# A minibinder on the loop-rich face of a DUF5648 domain

The surface covered by the binder was a largely nonpolar patch, built from proline- and glycine-rich loops, a short helical stretch and a few strand residues. It belonged to a DUF5648 domain-containing protein from an unclassified Chryseobacterium, and the sequence used may be just one domain of that protein.

Target sequence: MRKLLFASACALTLLSCVREESDIQGEYDTKNINKSTLVKGGEASKTWEKVITRYYSNTLMKHYFGSPNQLPPGFPALGWRDEGTAFILAGESGLGHIDPLYSMVHPGNGDNVIIFAHDIPAVAAQGYQQKELIGYAYGPDGTPVYRYYRPSKHGHLYTTNWNELGGGGNGWTYEGVFFYAK

Starting binder, 64 residues: DEYEEKAKEKIKEFYELMKKAGLDPKDFTDDEKKLLDKVLDEAKKNPDKDVSLPFIYFAAIIRQ

The two are predicted to dock like this:
Amino acid sequence: MRKLLFASACALTLLSCVREESDIQGEYDTKNINKSTLVKGGEASKTWEKVITRYYSNTLMKHYFGSPNQLPPGFPALGWRDEGTAFILAGESGLGHIDPLYSMVHPGNGDNVIIFAHDIPAVAAQGYQQKELIGYAYGPDGTPVYRYYRPSKHGHLYTTNWNELGGGGNGWTYEGVFFYAK
Amino acid sequence: DEYEEKAKEKIKEFYELMKKAGLDPKDFTDDEKKLLDKVLDEAKKNPDKDVSLPFIYFAAIIRQ
Repeated sequence: MRKLLFASACALTLLSCVREESDIQGEYDTKNINKSTLVKGGEASKTWEKVITRYYSNTLMKHYFGSPNQLPPGFPALGWRDEGTAFILAGESGLGHIDPLYSMVHPGNGDNVIIFAHDIPAVAAQGYQQKELIGYAYGPDGTPVYRYYRPSKHGHLYTTNWNELGGGGNGWTYEGVFFYAK
Repeated sequence: DEYEEKAKEKIKEFYELMKKAGLDPKDFTDDEKKLLDKVLDEAKKNPDKDVSLPFIYFAAIIRQ
């Protein structure tokens, strides 16, 4: 169960992905934050590790997280910009990497979330679809991956770089360390 | 061959998703038709990959 930093009363129905809406200038956030601060993400050191790349759509003002060799067809035509390695996951379950992580996308607004298996029913009840296993989380000795939500665009961001958004701001709500990566 | 048949199936799947979403190409602008053509061309080149996610994002762009 995930703790909410701010909207605890509303969180009863949204514990796994609860967010609070705030106004932001999305063009500002997109341009300045994505370009200047995406410097962390690590490198895969084993062939079974899953490199997860961060993509950004200026048109939708949303992020997408996925393997570069597993991108859906049409993504180049749809204008997704490669922002580099977001983080690295284990490619299989083992000591210290036992928790599968799934990507899901909301068909109404295009929001992409990364969640654990136990969160799937609640996230699916919110309308998210397209469940895909993307890898396995590491334990708490791994690299923390911070989750943020931008209510004005219904968009999530995941980053290992604390300096990118810190405790939030510019319309982004910090939602805590959501999982650990390599 | 088998790849050509799979590509045709993916195009059919994309059009079925459009139909279910109420998106009719007759209502598209020229730029929207060009975008559709590019996305379908990518789907034909990758017939083993799912088209539902590309469709979701195509539809999101069209409806903006």

The binder met this patch mainly with its second and third helices. Helix 3 lay across target Leu60, Tyr64, Phe75, Trp80 and Val105, while helix 2 ran alongside target Pro73, Gly74 and Leu78. At each step a script made one or two mutations in the parent, the best design up to that point, and the result was compared with that parent. All structures and binding outcomes here were estimated by computation, and none was measured.

## Helix 3 and the flank of helix 2

The first step, I56W, sent computed binding sharply down. Binder Ile56 had rested against target Pro107 and Gln130, and with tryptophan there the model could not place the binder reliably. The indole may have been too large for a site that suited a compact, branched side chain.

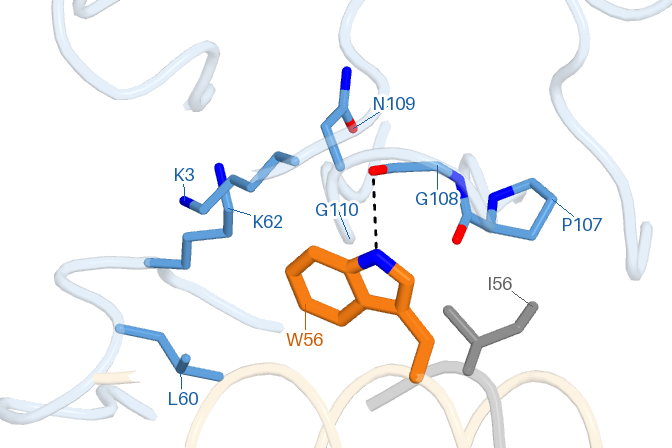
I56W near target Pro107, Gly108 and Asn109, with the old side chain in gray, the new one in orange and target residues in blue. In every panel, a dashed line is a polar contact in that particular model; only those that persist from model to model count as bonds in the text.

With I61L, predicted affinity fell. Binder Leu61 touched the same target residues as the isoleucine had, Thr59, Leu60 and Leu78, so the contacts did not explain the loss. The two isomers branch at different carbons, and a subtle difference in fit was one possibility.

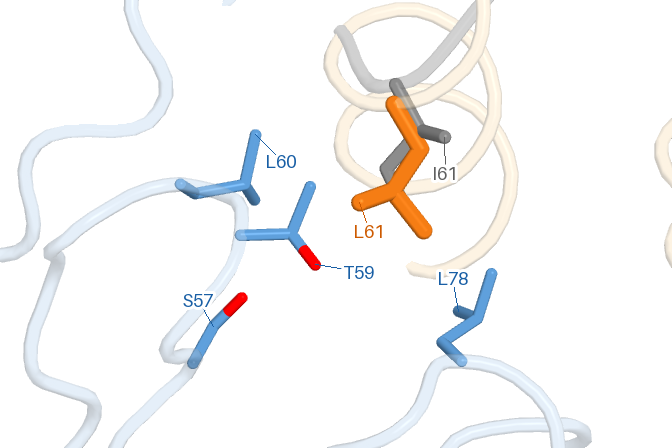
I61L beside target Thr59, Leu60 and Leu78.

I56K was far less likely to bind, by the model, and yielded no trustworthy arrangement of the two chains. Lysine exchanged the branched hydrocarbon that had met target Pro107 and Gln130 for a flexible, charged chain. Together with the tryptophan result, this suggested that both shape and nonpolar character mattered at binder position 56.

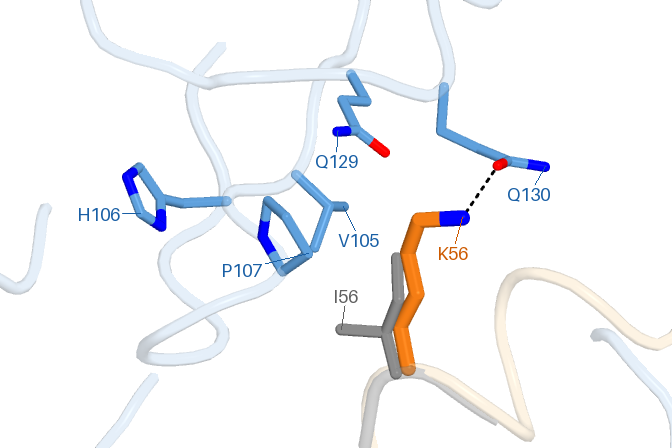
I56K with target Val105, His106, Pro107, Gln129 and Gln130.

The pair E42Q+L53Y was predicted to bind much more weakly. In the parent, binder Glu42 lay against target Pro73 and Gly74, and binder Leu53 fitted among target Tyr64, Pro72 and Val105. The mutant could not be docked with confidence. Crowding by the tyrosine seemed a likelier cause than the small change from acid to amide, but the two effects could not be separated.

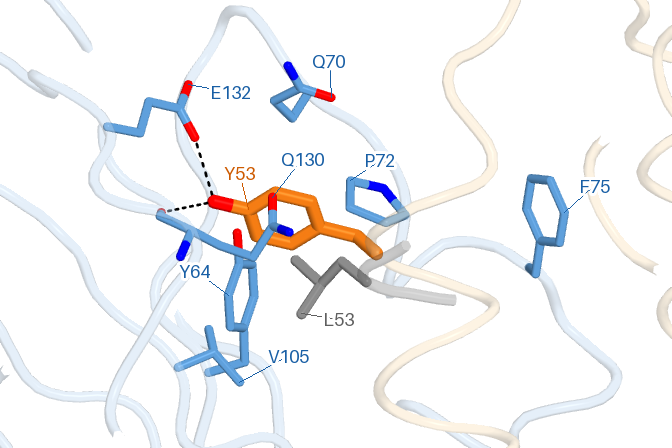
L53Y among target Tyr64, Pro72, Phe75, Val105 and Gln130.

Computed binding went down with K38F. Binder Lys38 had only grazed target Ala77, yet the phenylalanine left the model unsure of the whole complex. So faint a contact offered little explanation, although an aromatic ring may have been poorly suited to this edge position.

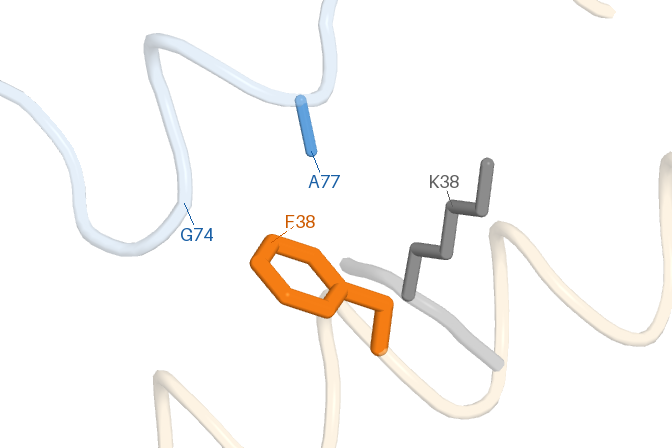
K38F next to target Gly74 and Ala77.

L53A was greatly inferior by the score, and its position on the target was uncertain. A methyl group could hardly span target Tyr64, Pro72 and Val105 as binder Leu53 had, so the mutation probably left a hydrophobic space unfilled. The starting design remained the parent.

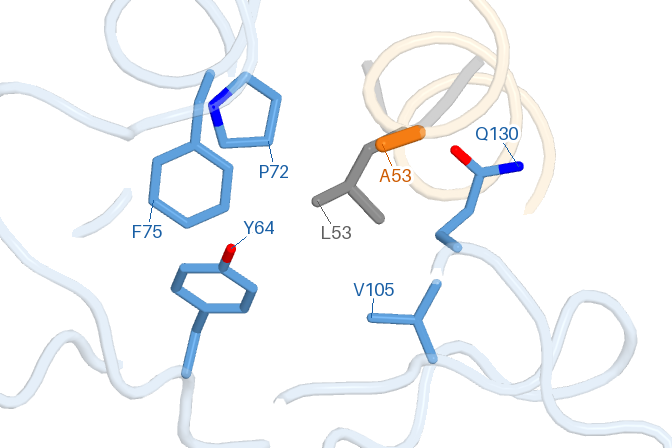
L53A with target Tyr64, Pro72, Phe75 and Val105.

## The aromatic cluster and the binder's C-terminal end

Y57F raised predicted affinity and became the new parent. Binder Tyr57 had sat among target Leu60, Tyr64, Phe75, Trp80, Val105 and Gly110, making a hydrogen bond to the Gly110 backbone. Phenylalanine gave up that bond and the Leu60 contact, kept the rest and reached target Leu78. Elsewhere, binder Ala60 picked up target Asn109, while binder Glu42 lost target Pro73 and binder Phe58 drew back from target Leu78. Burying a hydroxyl means stripping it of water, and in this greasy cluster the hydrogen bond may not have repaid that cost.

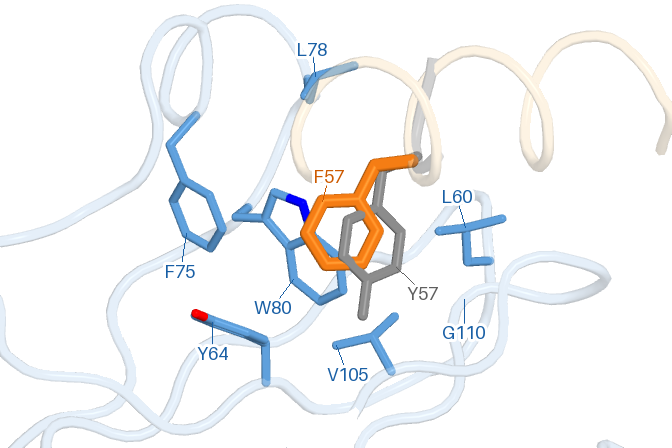
Y57F surrounded by target Tyr64, Phe75, Leu78, Trp80, Val105 and Gly110.

A60E+Q64I was less likely to bind than the new parent, by the model. Binder Glu60 retained the alanine's contacts with target Leu60 and Asn109. Binder Ile64 touched target Thr59 and Leu60 but lacked the glutamine's hydrogen bond to the Thr59 backbone, and binder Leu35 came away from target Leu78. A carboxylate beside the target's leucine was a plausible liability, though neither mutation was tested alone.

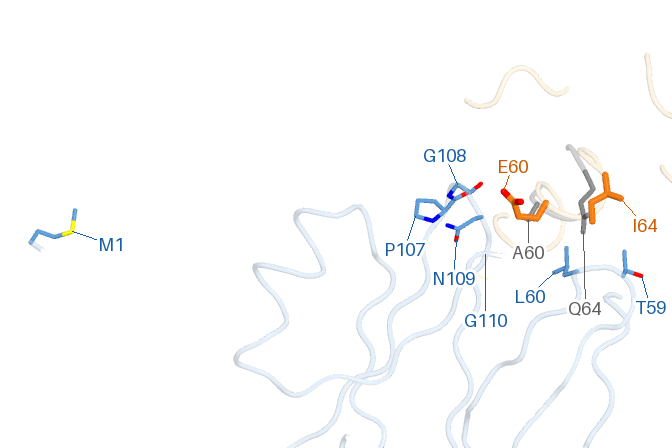
A60E+Q64I near target Thr59, Leu60 and Asn109.

Predicted affinity fell with P54R. Binder Pro54 had nestled against target Pro72 and Pro73, whereas arginine merely brushed target Gly74 and Leu78. The losses spread: binder Lys49 no longer hydrogen-bonded to the backbone of target Leu71, binder Leu53 left target Pro72, and binder Phe57 left target Leu78. The long, charged side chain apparently could not be accommodated so close to the proline loop.

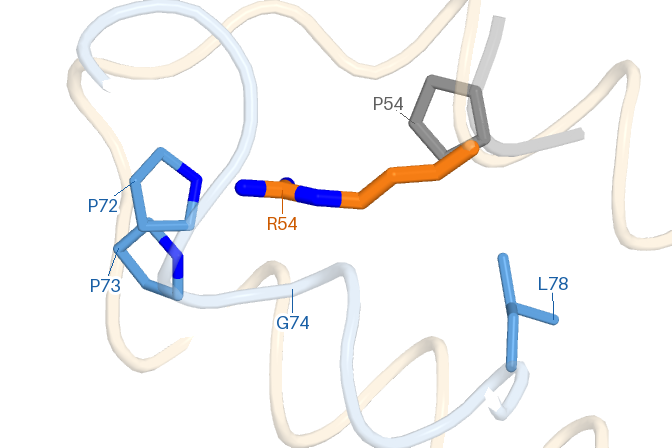
P54R alongside target Pro72, Pro73, Gly74 and Leu78.

Q64M left computed binding essentially unchanged and was not kept. Binder Met64 lay against target Thr59 and Leu60, without the hydrogen bond that glutamine had made to the Thr59 backbone. That bond seemed either to be worth little at the end of the chain or to be offset by nonpolar contact.

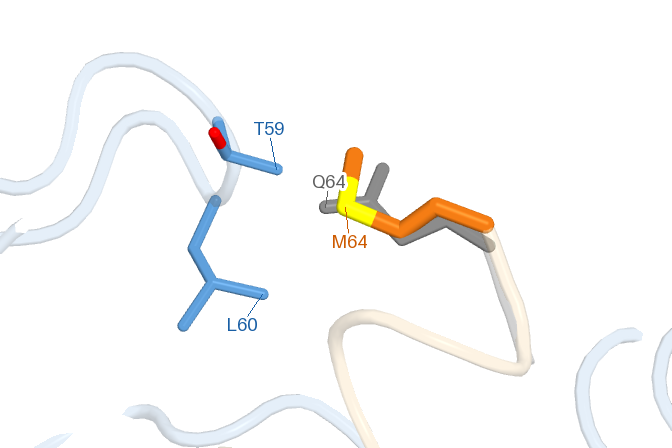
Q64M beside target Thr59 and Leu60, with the old binder superposed on the new pose.

The I61K mutant was predicted to bind more weakly. Of the three target residues touched by binder Ile61, lysine kept only Thr59, abandoning Leu60 and Leu78. The hydrogen bond from binder Lys49 to the target Leu71 backbone also disappeared. A charged chain was presumably a poor partner for two leucines, and the earlier I61L result suggested that being nonpolar was not enough either.

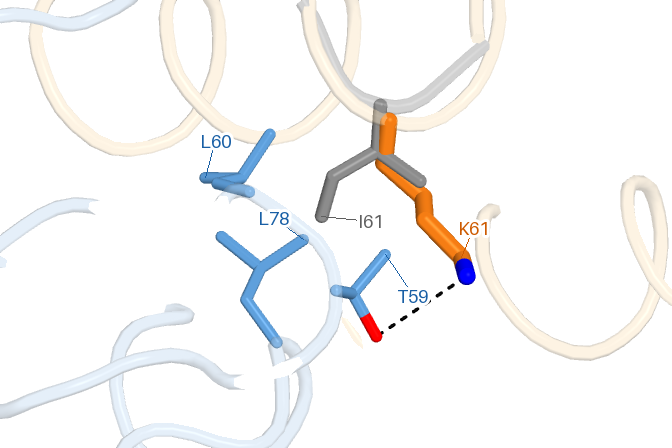
I61K with target Thr59, Leu60 and Leu78.

## Around target Leu78 and Leu60

L35I made no real difference to predicted affinity, so the leucine stayed. Binder Leu35 had leaned on target Leu78, while isoleucine only skimmed Ala77 and Leu78. Binder Lys38 and Phe58 closed in on target Ala77 and Leu78, respectively, and binder Gln64 lost its hydrogen bond to target Thr59. These small gains and losses may have cancelled.

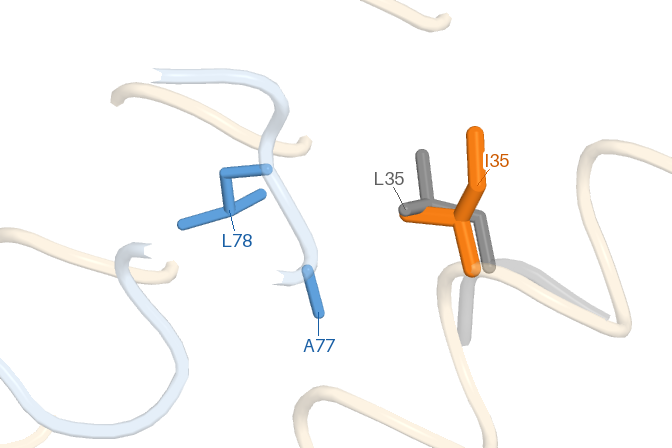
L35I near target Ala77 and Leu78.

F58V was about level with the parent by the score and was likewise set aside. Both side chains made only glancing contact with target Leu78, although binder Phe57 lost touch with target Phe75 in the mutant. The large ring at binder position 58 evidently added little to the modelled interface.

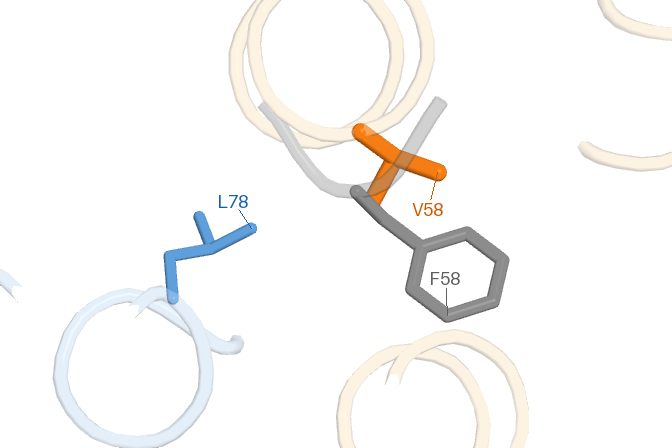
F58V next to target Leu78.

Computed binding went up with A60L, which was carried forward. Binder Leu60 kept the alanine's contacts with the target's own Leu60 and Asn109, and extended to target Gly108. Binder Lys38, Glu42 and Leu53 also gained contacts, with target Ala77, Pro73 and Gln130 respectively. In exchange, binder Phe57 left target Gly110 and the hydrogen bond from binder Gln64 to target Thr59 was lost. Leucine probably covered surface that alanine was too short to reach, without the charge that glutamate had brought.

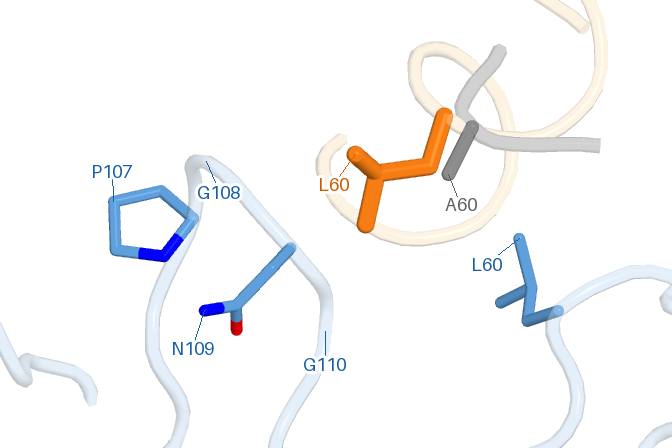
A60L between target Leu60 and the stretch from Pro107 to Gly110.

## The proline loop and its surroundings

V39I+P54S was predicted to bind more tightly, and both mutations passed into the parent. Binder Ile39 met target Leu78 as valine had, but with one more carbon. Binder Ser54 traded the proline's nonpolar contacts with target Pro72 and Pro73 for a hydrogen bond to the Pro73 backbone, and binder Leu35 gained target Ala77. Serine may have been small enough to satisfy a backbone group where arginine had not fitted. The gain could equally have come from the isoleucine, or from both.

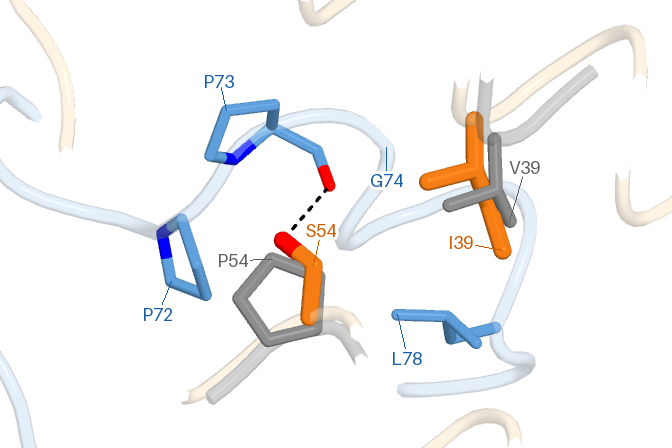
V39I+P54S with target Pro72, Pro73, Gly74 and Leu78.

With I56R+F57S, predicted affinity dropped steeply and the binder shifted on the target. Binder Arg56 left the isoleucine's partners, target Pro107 and Gln130, for target Leu60, Gly108 and Asn109, hydrogen-bonding to the Gly108 backbone. Binder Ser57 kept target Leu78 and hydrogen-bonded to Trp80, but lost the ring's contacts with Tyr64, Phe75 and Val105. Binder Glu42 made a new hydrogen bond to the target Gly74 backbone, and binder Lys49 moved its bond from target Leu71 to Gln70. The extra polar contacts apparently could not replace the lost hydrophobic packing, though the blame could not be divided between the mutations.

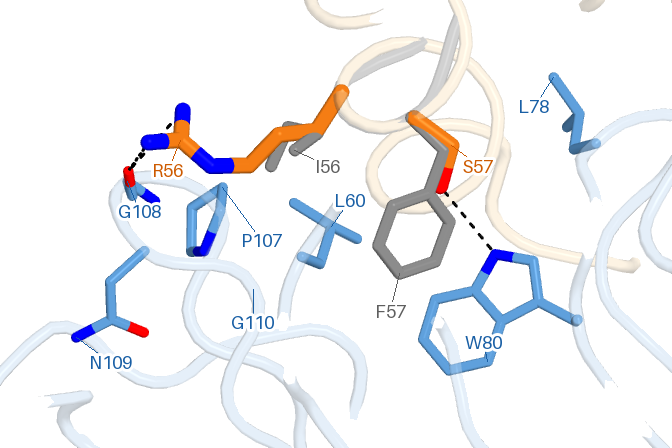
I56R+F57S near target Leu60, Leu78, Trp80, Gly108 and Asn109, with the old binder superposed on the new pose.

A43D was inferior to the parent by the score. At binder position 43, alanine and aspartate alike lay at the very edge of contact with target Pro73. Binder Asn46 gained a contact with that proline, while binder Leu35 lost target Leu78. These changes gave no clear explanation, but aspartate favors helices much less than alanine and may have unsettled helix 2.

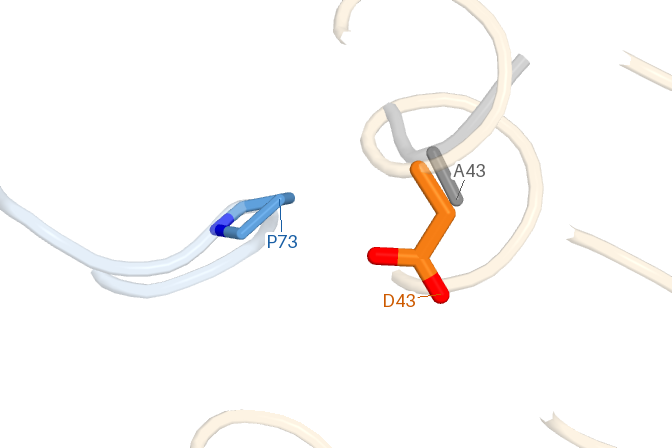
A43D beside target Pro73, with the old binder superposed on the new pose.

I39R made binding far less likely, by the model, and no dependable complex emerged. Valine and isoleucine at this binder position had both rested on target Leu78. Arginine put a long, charged side chain in their place, which probably disrupted the nonpolar contact between helix 2 and the target.

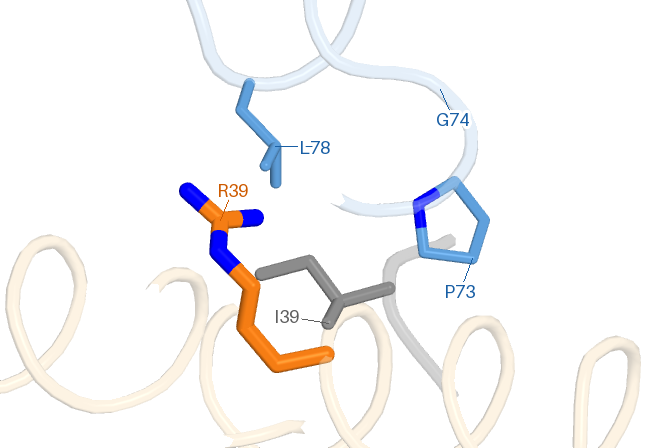
I39R near target Pro73, Gly74 and Leu78.

## What this surface asks of a binder

The best design carried V39I+P54S+Y57F+A60L. It was predicted to bind much more tightly than the starting design, and its interface was modelled with confidence.

Final binder: DEYEEKAKEKIKEFYELMKKAGLDPKDFTDDEKKLLDKILDEAKKNPDKDVSLSFIFFALIIRQ

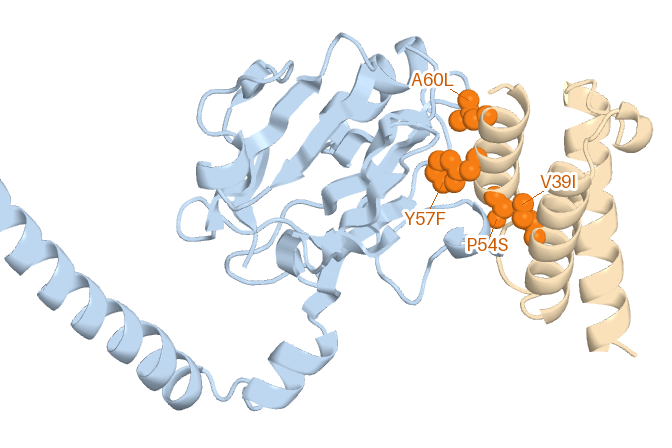
The whole final complex, with the target in pale blue, the binder in pale orange and the side chains that differ from the start as orange spheres.

The predictions favored a closely fitted hydrophobic face on helix 3. At its center, binder position 57 did best with phenylalanine, set among target Tyr64, Phe75, Leu78, Trp80 and Val105. Around it the model preferred leucine at 53 against target Tyr64, Pro72 and Val105, isoleucine at 56 against target Pro107 and Gln130, leucine at 60 against target Leu60, Gly108 and Asn109, and isoleucine at 61 against target Leu78.

On helix 2, the predictions favored a branched aliphatic residue at binder position 39, facing target Leu78. Polar contacts lay along the proline loop, where binder Lys49 and Ser54 bonded to the backbones of target Leu71 and Pro73, although the serine was only tested together with Ile39. Binder positions 35, 58 and 64 each tolerated a nonpolar replacement.

The changes to avoid, by these predictions, were a charge at binder positions 39, 43, 54, 56 or 61, a large aromatic ring at 38 or 56, and a side chain too small to fill the space at 53. Throughout, nonpolar side chains of the right size and shape appeared to count for more than additional hydrogen bonds.